# Reading side-chain swaps in a nanobody against a DNA repair protein

Target, methylated-DNA--protein-cysteine methyltransferase from Alcaligenaceae: MTASATPLRLRVVDTPLGPMRLQAEGGALTGAWFLDQADCPPMPPDTVASADPLLDRAALELAEYFAARRREFSLPMAPRGTPFQRRVWDALRDIPFGNLESYGALSTRCAQPAAVRAVAQAVGRNPISIFIPCHRIIGSNSALTGFGGGLHRKQALLALEGHTYVTASPDAKRVKQDSGQGTLW

Starting nanobody (VHH), the binder: QVQLQESGGGLVQPGGSLRLSCTASESISDFFFVGWYRQISGKERELVARILLDFDVEDYSDSVKGRFTITRDNTKNTVYLQMNSLKRGDTAVYYCNAFRIRGSSTSNIWGQGTQVTVSS

Predicted starting complex, target first:
Amino acid sequence: MTASATPLRLRVVDTPLGPMRLQAEGGALTGAWFLDQADCPPMPPDTVASADPLLDRAALELAEYFAARRREFSLPMAPRGTPFQRRVWDALRDIPFGNLESYGALSTRCAQPAAVRAVAQAVGRNPISIFIPCHRIIGSNSALTGFGGGLHRKQALLALEGHTYVTASPDAKRVKQDSGQGTLW
Amino acid sequence: QVQLQESGGGLVQPGGSLRLSCTASESISDFFFVGWYRQISGKERELVARILLDFDVEDYSDSVKGRFTITRDNTKNTVYLQMNSLKRGDTAVYYCNAFRIRGSSTSNIWGQGTQVTVSS
């Protein structure tokens, strides 16, 4: 299989959680990674740095999200992956801002209730961080289990989305129910 | 460790006003956000208002827009919530909340809470 000679379009944008690479191919966003994410792809040869209306819009919508002015993204997205991965990522896109879902519930919605580990692996391979909201998936007992950009960023994203009990202590703490008094973690 | 101290709660009649203060033990200028949540009896804590410090913008819940105003004074490490046109439904414990991120370290800090009661 030989890829088209169409240039890969990239942009690095600043966010409150660090710089991110945004990536587009054709008419859709295909990637978004914090630069220090292990799965952030290496810089391809012949990268074209030019004006790009789709990447302009992606950068704007991301800035609006971090400014709490945007809760949904309106960008066309085409993440590359297996059909199973794409089903999982499509199901992630349905989780609204301010909501959480367990890996088990997600597996059921993907019609794969016996494949929770495989679903979790697909969640972890999400190539379009934040825009596909894998940070909204939590483990049993509301545990923060993983995020490609690091658990500190997952905690910050969940806090931005209104979750009040997210911690990132050495024990990978959980989203807690409110106990009435100002609980410090 | 950063500590938050609230003050200004109390009993007020419907239509009245209160001003809450939250003073931090350290500078608030480098927080991700700082603001106020409330807990209405029998419900989970909900956002009231906050300042997103990277953008210096206010974020209000729909239920308080136009009635509540959040402001800050960095020289005093203090955030204020001016609450006007109070309704019985605003009765809650109000918590100051701040979220700090430095590198890979996070702190999610809460005050002890201050009671606001709107009753005739």

The target site combines helical residues A63, F66 and A67 with another helical stretch spanning H152 to L160. Loop residues, including P16, L17, A68, R69 and T164, complete a largely nonpolar surface with polar edges.

All structures and binding effects here are computed estimates, untested by experiment. Numbering runs sequentially along each chain and follows no antibody scheme. Every swap is in the binder and is made on the running best, initially the starting nanobody.

## E58→W + T106→Y

What happens when aromatic rings enter CDR2 and CDR3?

Result: The design underperforms badly in silico, with no reliable placement on the target. Binder E58 had hydrogen-bonded through its backbone to target R69, while T106 lay against target H152 and hydrogen-bonded to Q155. Either ring may be too bulky for these polar edges.

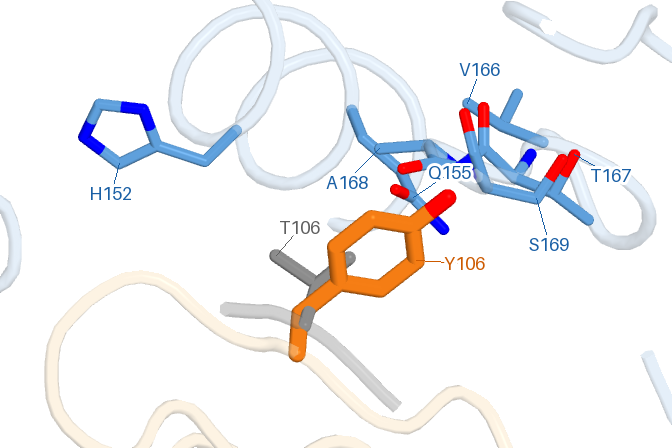
T106→Y overlaid on the earlier pose near target H152 and Q155, with the old side chain gray, the new one orange and target residues blue. Throughout, dashed lines are the polar contacts of just the one model drawn; the text follows the consensus of the predictions, so the two can differ.

## R50→W + F55→Y

How does CDR2 respond to trading a charge for a ring and adding a hydroxyl?

Result: The modelled interaction gets much weaker, and the binding position becomes uncertain. Binder R50 had hydrogen-bonded to the backbone of target A159 and L160, which tryptophan is poorly shaped to reproduce. That is a plausible cause, although F55, previously against target P16, F66 and A67, changes too.

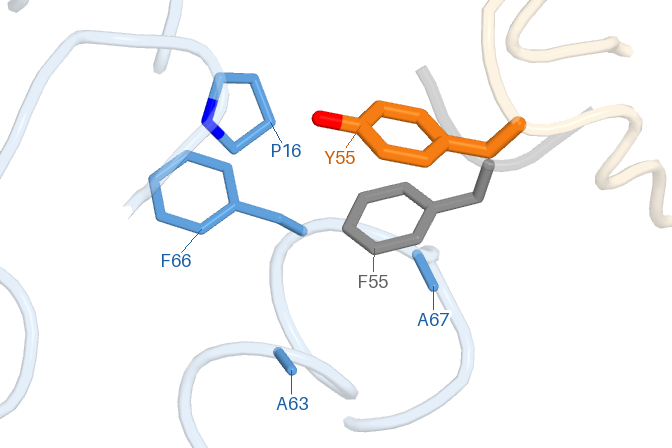
F55→Y overlaid on the earlier pose beside target P16, A63, F66 and A67.

## F55→L + V57→F

What if CDR2 loses a ring at one position and gains one nearby?

Result: In silico, this design falls far behind, and no dependable complex emerges. Leucine may cover target P16, F66 and A67 less well than the flat ring of binder F55. Phenylalanine may also crowd target R69, where binder V57 rested.

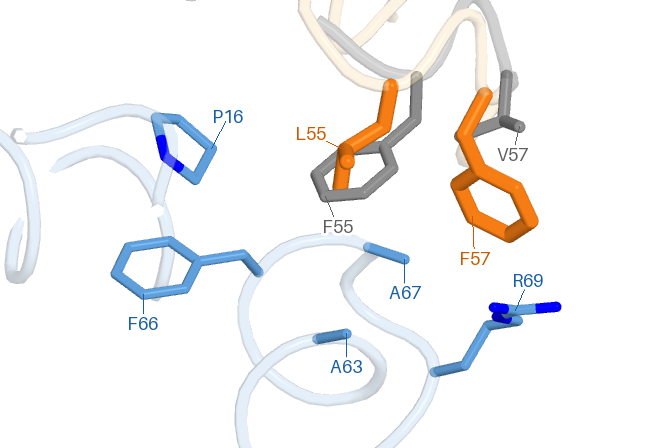
F55→L + V57→F with target P16, A63, F66, A67 and R69.

## F99→L + T106→I

How do branched aliphatic side chains fare in CDR3?

Result: The modelled interaction gets weaker. Binder F99 had covered target Q155, A156 and A159, whereas L99 reaches only A156. Binder I106 touches target H152 and A156 but cannot hydrogen-bond to Q155 as threonine did. Elsewhere, binder F32 loses target L17 and A156, and binder D54 loses target P16, so the cost may extend beyond the swapped residues.

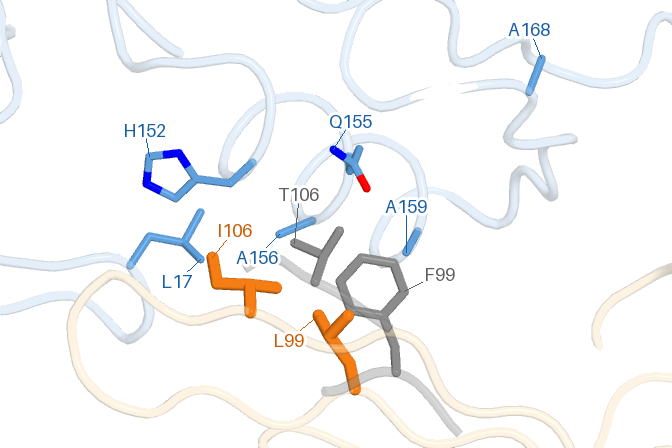
F99→L + T106→I near target H152, Q155, A156 and A159.

## R50→V + D59→G

What follows when two charged CDR2 residues become small and neutral?

Result: The design underperforms by a wide margin in silico and finds no convincing position. Valine cannot supply binder R50's hydrogen bonds to the target backbone, and glycine removes the side chain with which binder D59 met target A68. Either loss could matter.

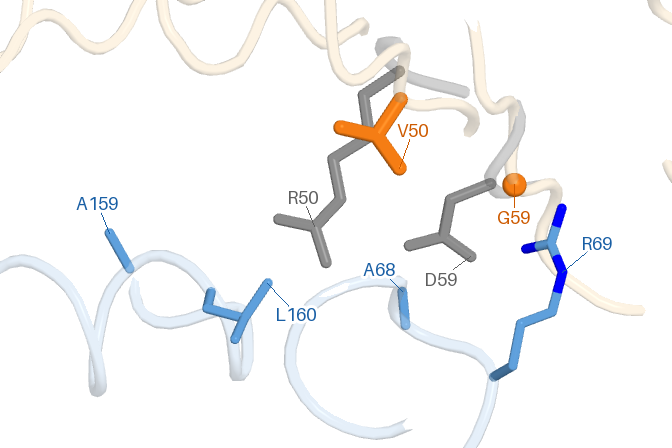
R50→V + D59→G overlaid on the earlier pose near target A68, A159 and L160.

## F55→I + G103→L

What is the effect of isoleucine in CDR2 alongside leucine in CDR3?

Result: A much weaker interaction is modelled, without a trustworthy binding arrangement. Again, the binder ring facing target P16, F66 and A67 gives way to an aliphatic group, suggesting that shape matters as well as hydrophobicity. Binder G103 had only grazed target H152, but replacing glycine could restrict the loop.

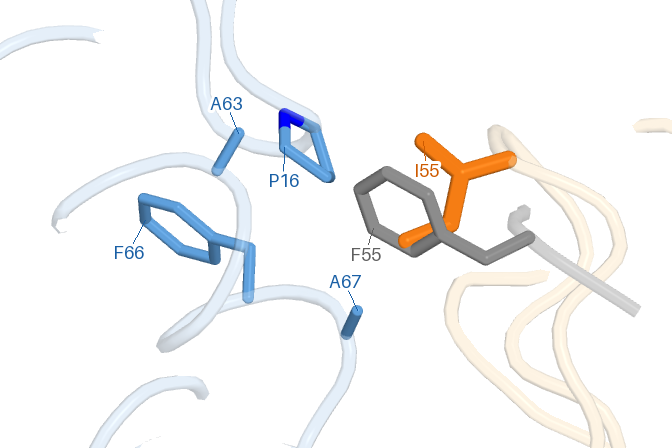
F55→I beside target P16, A63, F66 and A67.

## R50→Y + V57→Q

How do two neutral hydrogen-bonding side chains perform in CDR2?

Result: This pair underperforms heavily in silico, leaving the binder's placement unresolved. Tyrosine can donate a hydrogen bond, but probably cannot mimic binder R50's flexible reach to target A159 and L160. Glutamine also puts a longer side chain where binder V57 met target R69.

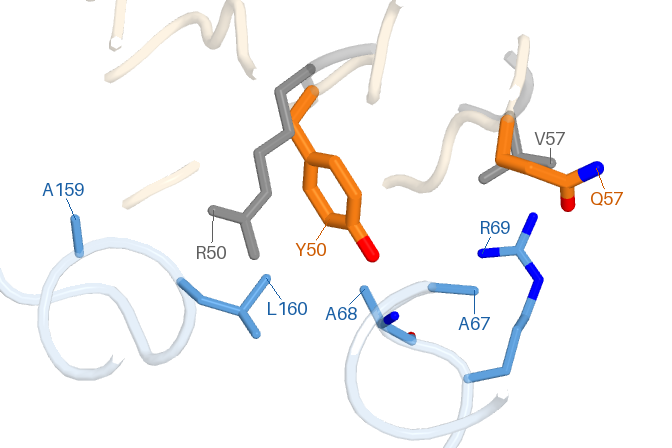
R50→Y + V57→Q overlaid on the earlier pose near target R69, A159 and L160.

## L52→I + F55→Y

What comes of shifting a branch and adding a hydroxyl in CDR2?

Result: The modelled interaction gets much stronger, and this design becomes the running best. Binder I52 retains leucine's contacts with target A67 and A68. Binder Y55 keeps target P16, F66 and A67 and adds A63. The pair may settle more snugly over this nonpolar patch, though neither swap can be credited alone. Tyrosine's acceptance here points toward R50→W as the problem in their earlier pairing.

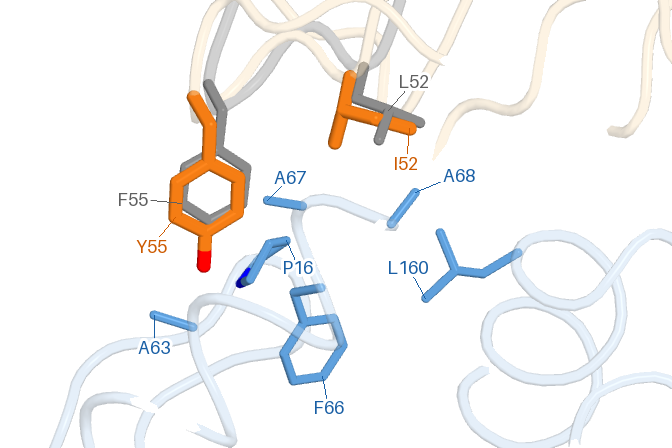
L52→I + F55→Y near target P16, A63, F66, A67 and A68.

## Y55→W + V57→I

What happens when two CDR2 side chains grow?

Result: The design falls far below the running best in silico, with no credible docked arrangement. Binder Y55 had fitted against target P16, A63, F66 and A67, and binder V57 against target A67 and R69. Enlarging both may overfill the space around that helix.

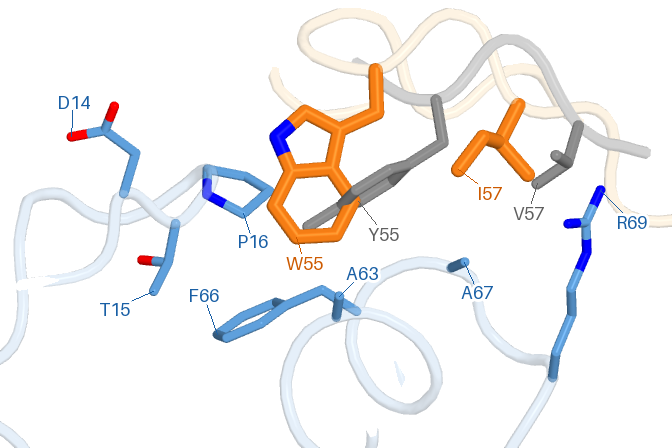
Y55→W + V57→I near target P16, A63, F66, A67 and R69.

## Y55→W + N108→L

How does the same tryptophan fare with a nonpolar swap in CDR3?

Result: Here too, the modelled interaction gets much weaker. Binder W55 keeps target P16, F66 and A67 but loses A63. Binder L108 rests on target T164 and Y165, where asparagine had only brushed T164. The whole binder shifts, and its framework residue Y37 loses target T164. Tryptophan, common to both losses, may be oversized here.

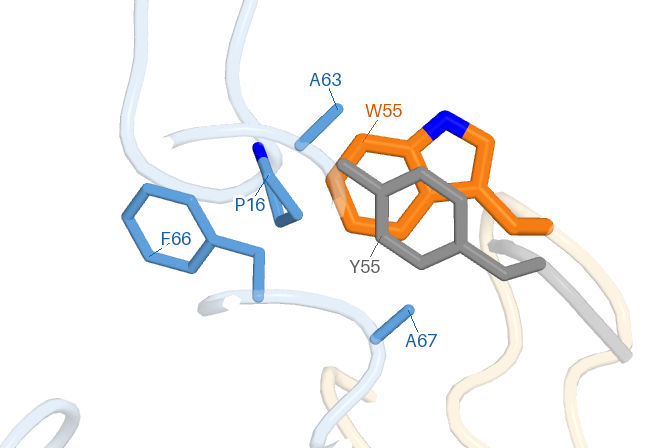
Y55→W beside target P16, A63, F66 and A67.

## D59→F + I109→R

What do a ring in CDR2 and a positive charge in CDR3 bring?

Result: They underperform severely in silico, and the complex cannot be placed with confidence. Binder D59 had touched target A68, near R69, where an acid may suit better than a bulky ring. Binder I109 had no consistent target contact, so any effect of its swap may be indirect.

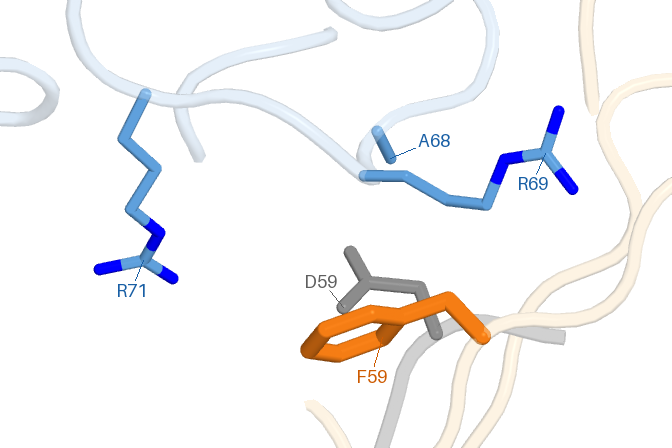
D59→F near target A68, R69 and R71.

## V57→S + S104→K

What about a small hydroxyl group in CDR2 and a long amine in CDR3?

Result: The design outperforms in silico and becomes the running best, carrying both swaps forward. Binder V57 had simply rested on target A67 and R69. S57 still touches target A67 and hydrogen-bonds to its backbone and to R69, although binder E58 loses its backbone bond to that arginine. Binder K104 meets target H152, as serine did. A smaller residue may suit position 57, but lysine's share is unresolved.

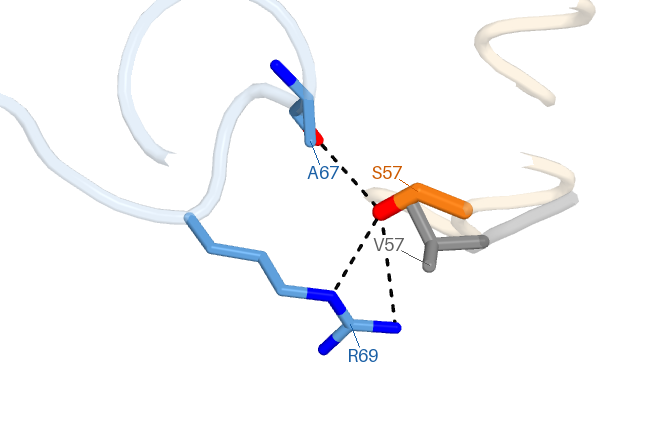
V57→S beside target A67 and R69.

## D54→G + F99→V

What happens when side chains shrink in both CDR2 and CDR3?

Result: The modelled interaction is about unchanged, so the running best stays. Binder G54 gives up aspartate's contact with target P16, and V99 only skims target A159 where phenylalanine covered Q155, A156 and A159. Other contacts may compensate: binder F33 gains target L160, and binder T106 trades its hydrogen bond to target Q155 for packing there and a bond to the H152 backbone. The ring at 99 seems dispensable, casting more suspicion on the earlier T106→I.

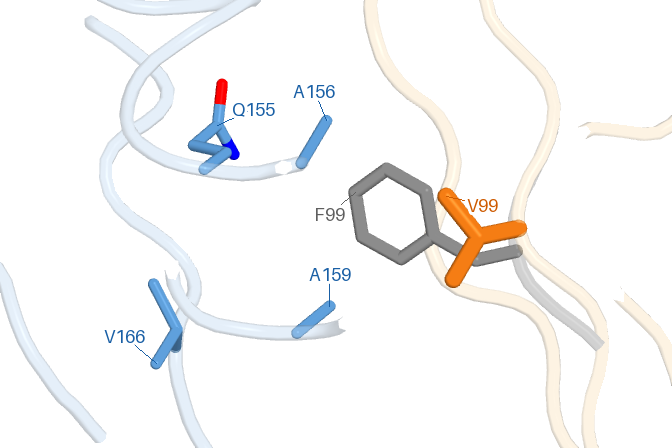
F99→V near target Q155, A156, A159 and V166.

## S57→A + G103→N

How does removing a CDR2 hydroxyl combine with adding a CDR3 amide?

Result: In silico, the design roughly ties with the running best, which is retained. Binder A57 still touches target A67 but loses serine's hydrogen bonds to A67 and R69. Binder N103 makes no lasting contact, where glycine had grazed target H152. Small size may therefore matter more at 57 than hydrogen bonding.

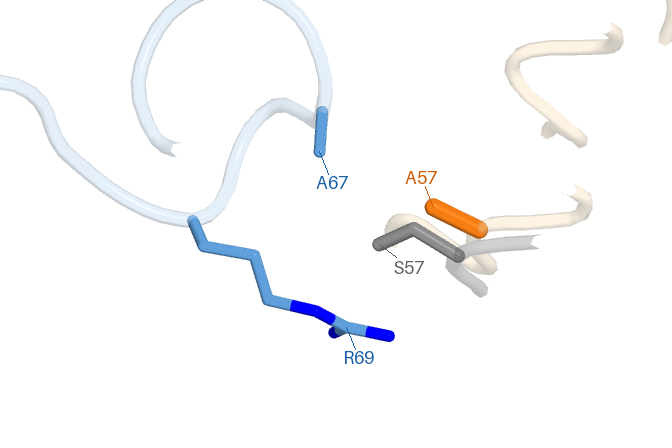
S57→A beside target A67 and R69.

## Y55→D + I101→S

What is the effect of small polar replacements in CDR2 and CDR3?

Result: The modelled interaction weakens sharply. Binder D55 forms a salt bridge with target R69 but abandons tyrosine's contacts with P16, A63, F66 and A67. Binder S101 hardly reaches target L17, which isoleucine had pressed against. An exposed charge pair apparently cannot repay the lost nonpolar burial.

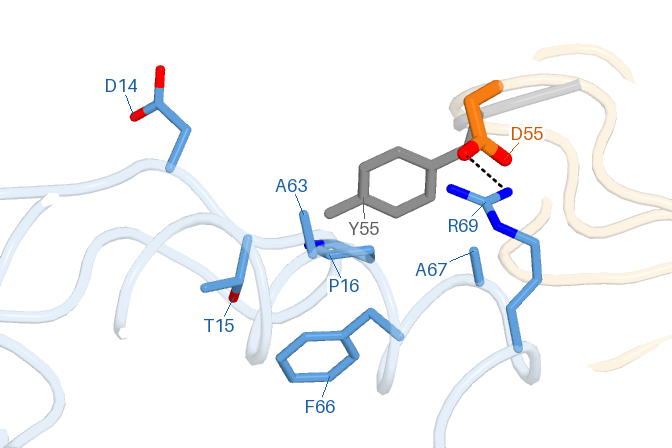
Y55→D near target P16, A63, F66, A67 and R69.

## Y55→F + K104→R

How do conservative swaps of a CDR2 ring and a CDR3 charge compare?

Result: The modelled interaction holds about level, and the running best stands. Binder F55 touches the same target residues as tyrosine, including A63, and binder R104 meets target H152 as lysine did. The hydroxyl seems unnecessary, hinting that L52→I contributed to the earlier gain.

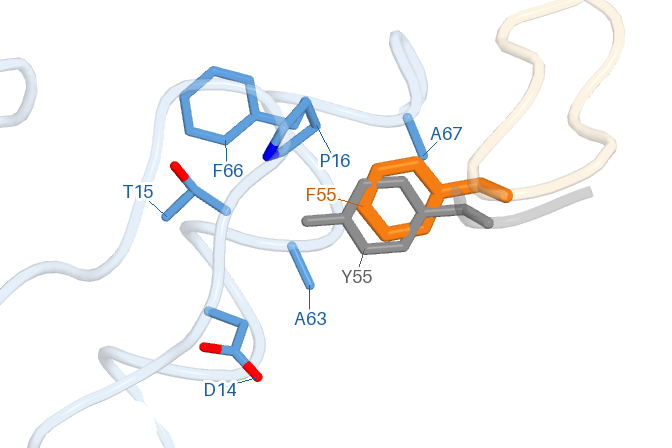
Y55→F near target P16, A63, F66 and A67.

## R50→K + D59→N

What follows when CDR2 exchanges one base for another and an acid for an amide?

Result: The design underperforms markedly in silico. Binder K50 keeps arginine's hydrogen bond to the target L160 backbone but no longer packs against that residue. Binder N59 retains aspartate's contact with target A68 and adds a hydrogen bond to its backbone. These modest changes hardly explain the drop, though arginine's broad tip or aspartate's charge may matter.

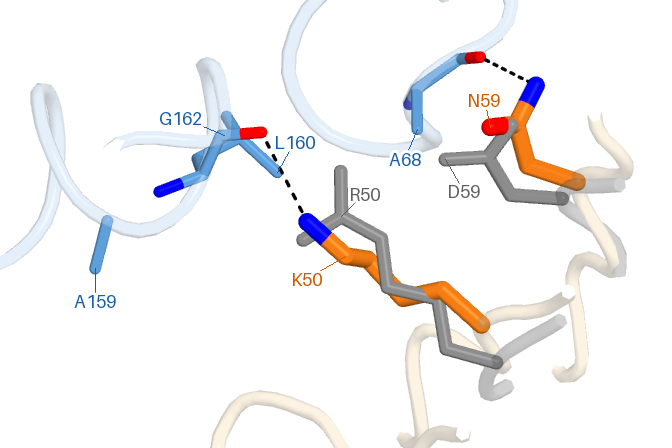
R50→K + D59→N near target A68, A159, L160 and G162.

## S57→P + D59→N

How does that amide fare alongside a proline in CDR2?

Result: A far weaker interaction is modelled. Binder P57 only brushes target R69, losing serine's hydrogen bonds and its contact with A67. Binder N59 keeps target A68 and hydrogen-bonds to the A67 backbone. Since alanine is tolerated at 57, proline's backbone constraint is a likelier problem than the missing hydroxyl. D59→N, shared with the previous design, is also suspect.

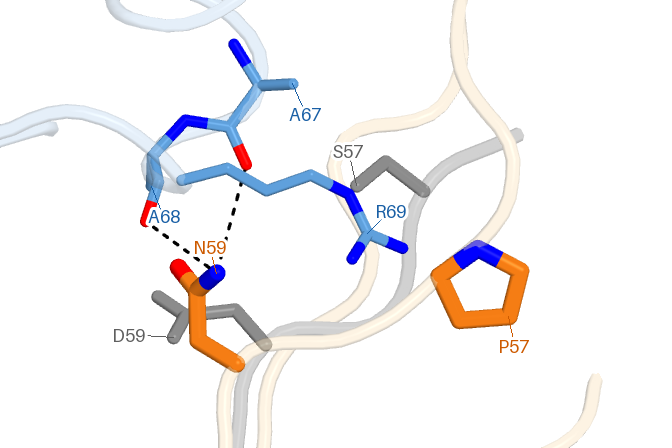
S57→P + D59→N beside target A67, A68 and R69.

## The best design overall

The best design carries L52→I + F55→Y + V57→S + S104→K. It far outperforms the starting nanobody in silico, and its interface is predicted with confidence.

Final sequence: QVQLQESGGGLVQPGGSLRLSCTASESISDFFFVGWYRQISGKERELVARIILDYDSEDYSDSVKGRFTITRDNTKNTVYLQMNSLKRGDTAVYYCNAFRIRGKSTSNIWGQGTQVTVSS

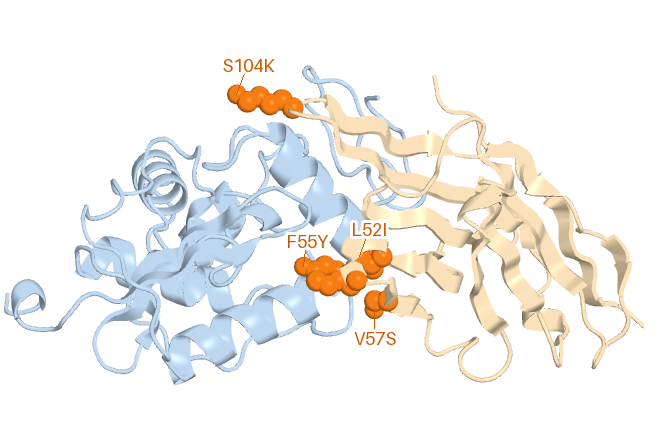
The whole final complex, with the target pale blue, the binder pale orange and side chains that differ from the start shown as orange spheres.

## What this target wants from a binder

The predictions favor nonpolar coverage with precisely placed polar groups around it. Binder position 55 suits tyrosine or phenylalanine against target P16, A63, F66 and A67, supported by isoleucine at 52 over A67 and A68. Position 57 suits a small residue, serine or alanine.

The predictions also favor keeping binder R50 at the target L160 backbone, D59 beside A68, T106 by H152 and Q155, and I101 against L17, although each was only changed alongside another residue. Binder F32 spans target P16, L17, F66, A156 and L160, while F33 covers A159, and Y37 and W110 meet T164. These aromatics were never swapped, so their importance is inferred from contacts.

Binder positions 54, 99 and 103 appear more forgiving, and 104 accepts lysine or arginine. The modelled outcomes argue against tryptophan, aliphatic or acidic residues at 55, larger residues or proline at 57, and giving up nonpolar packing for a new salt bridge.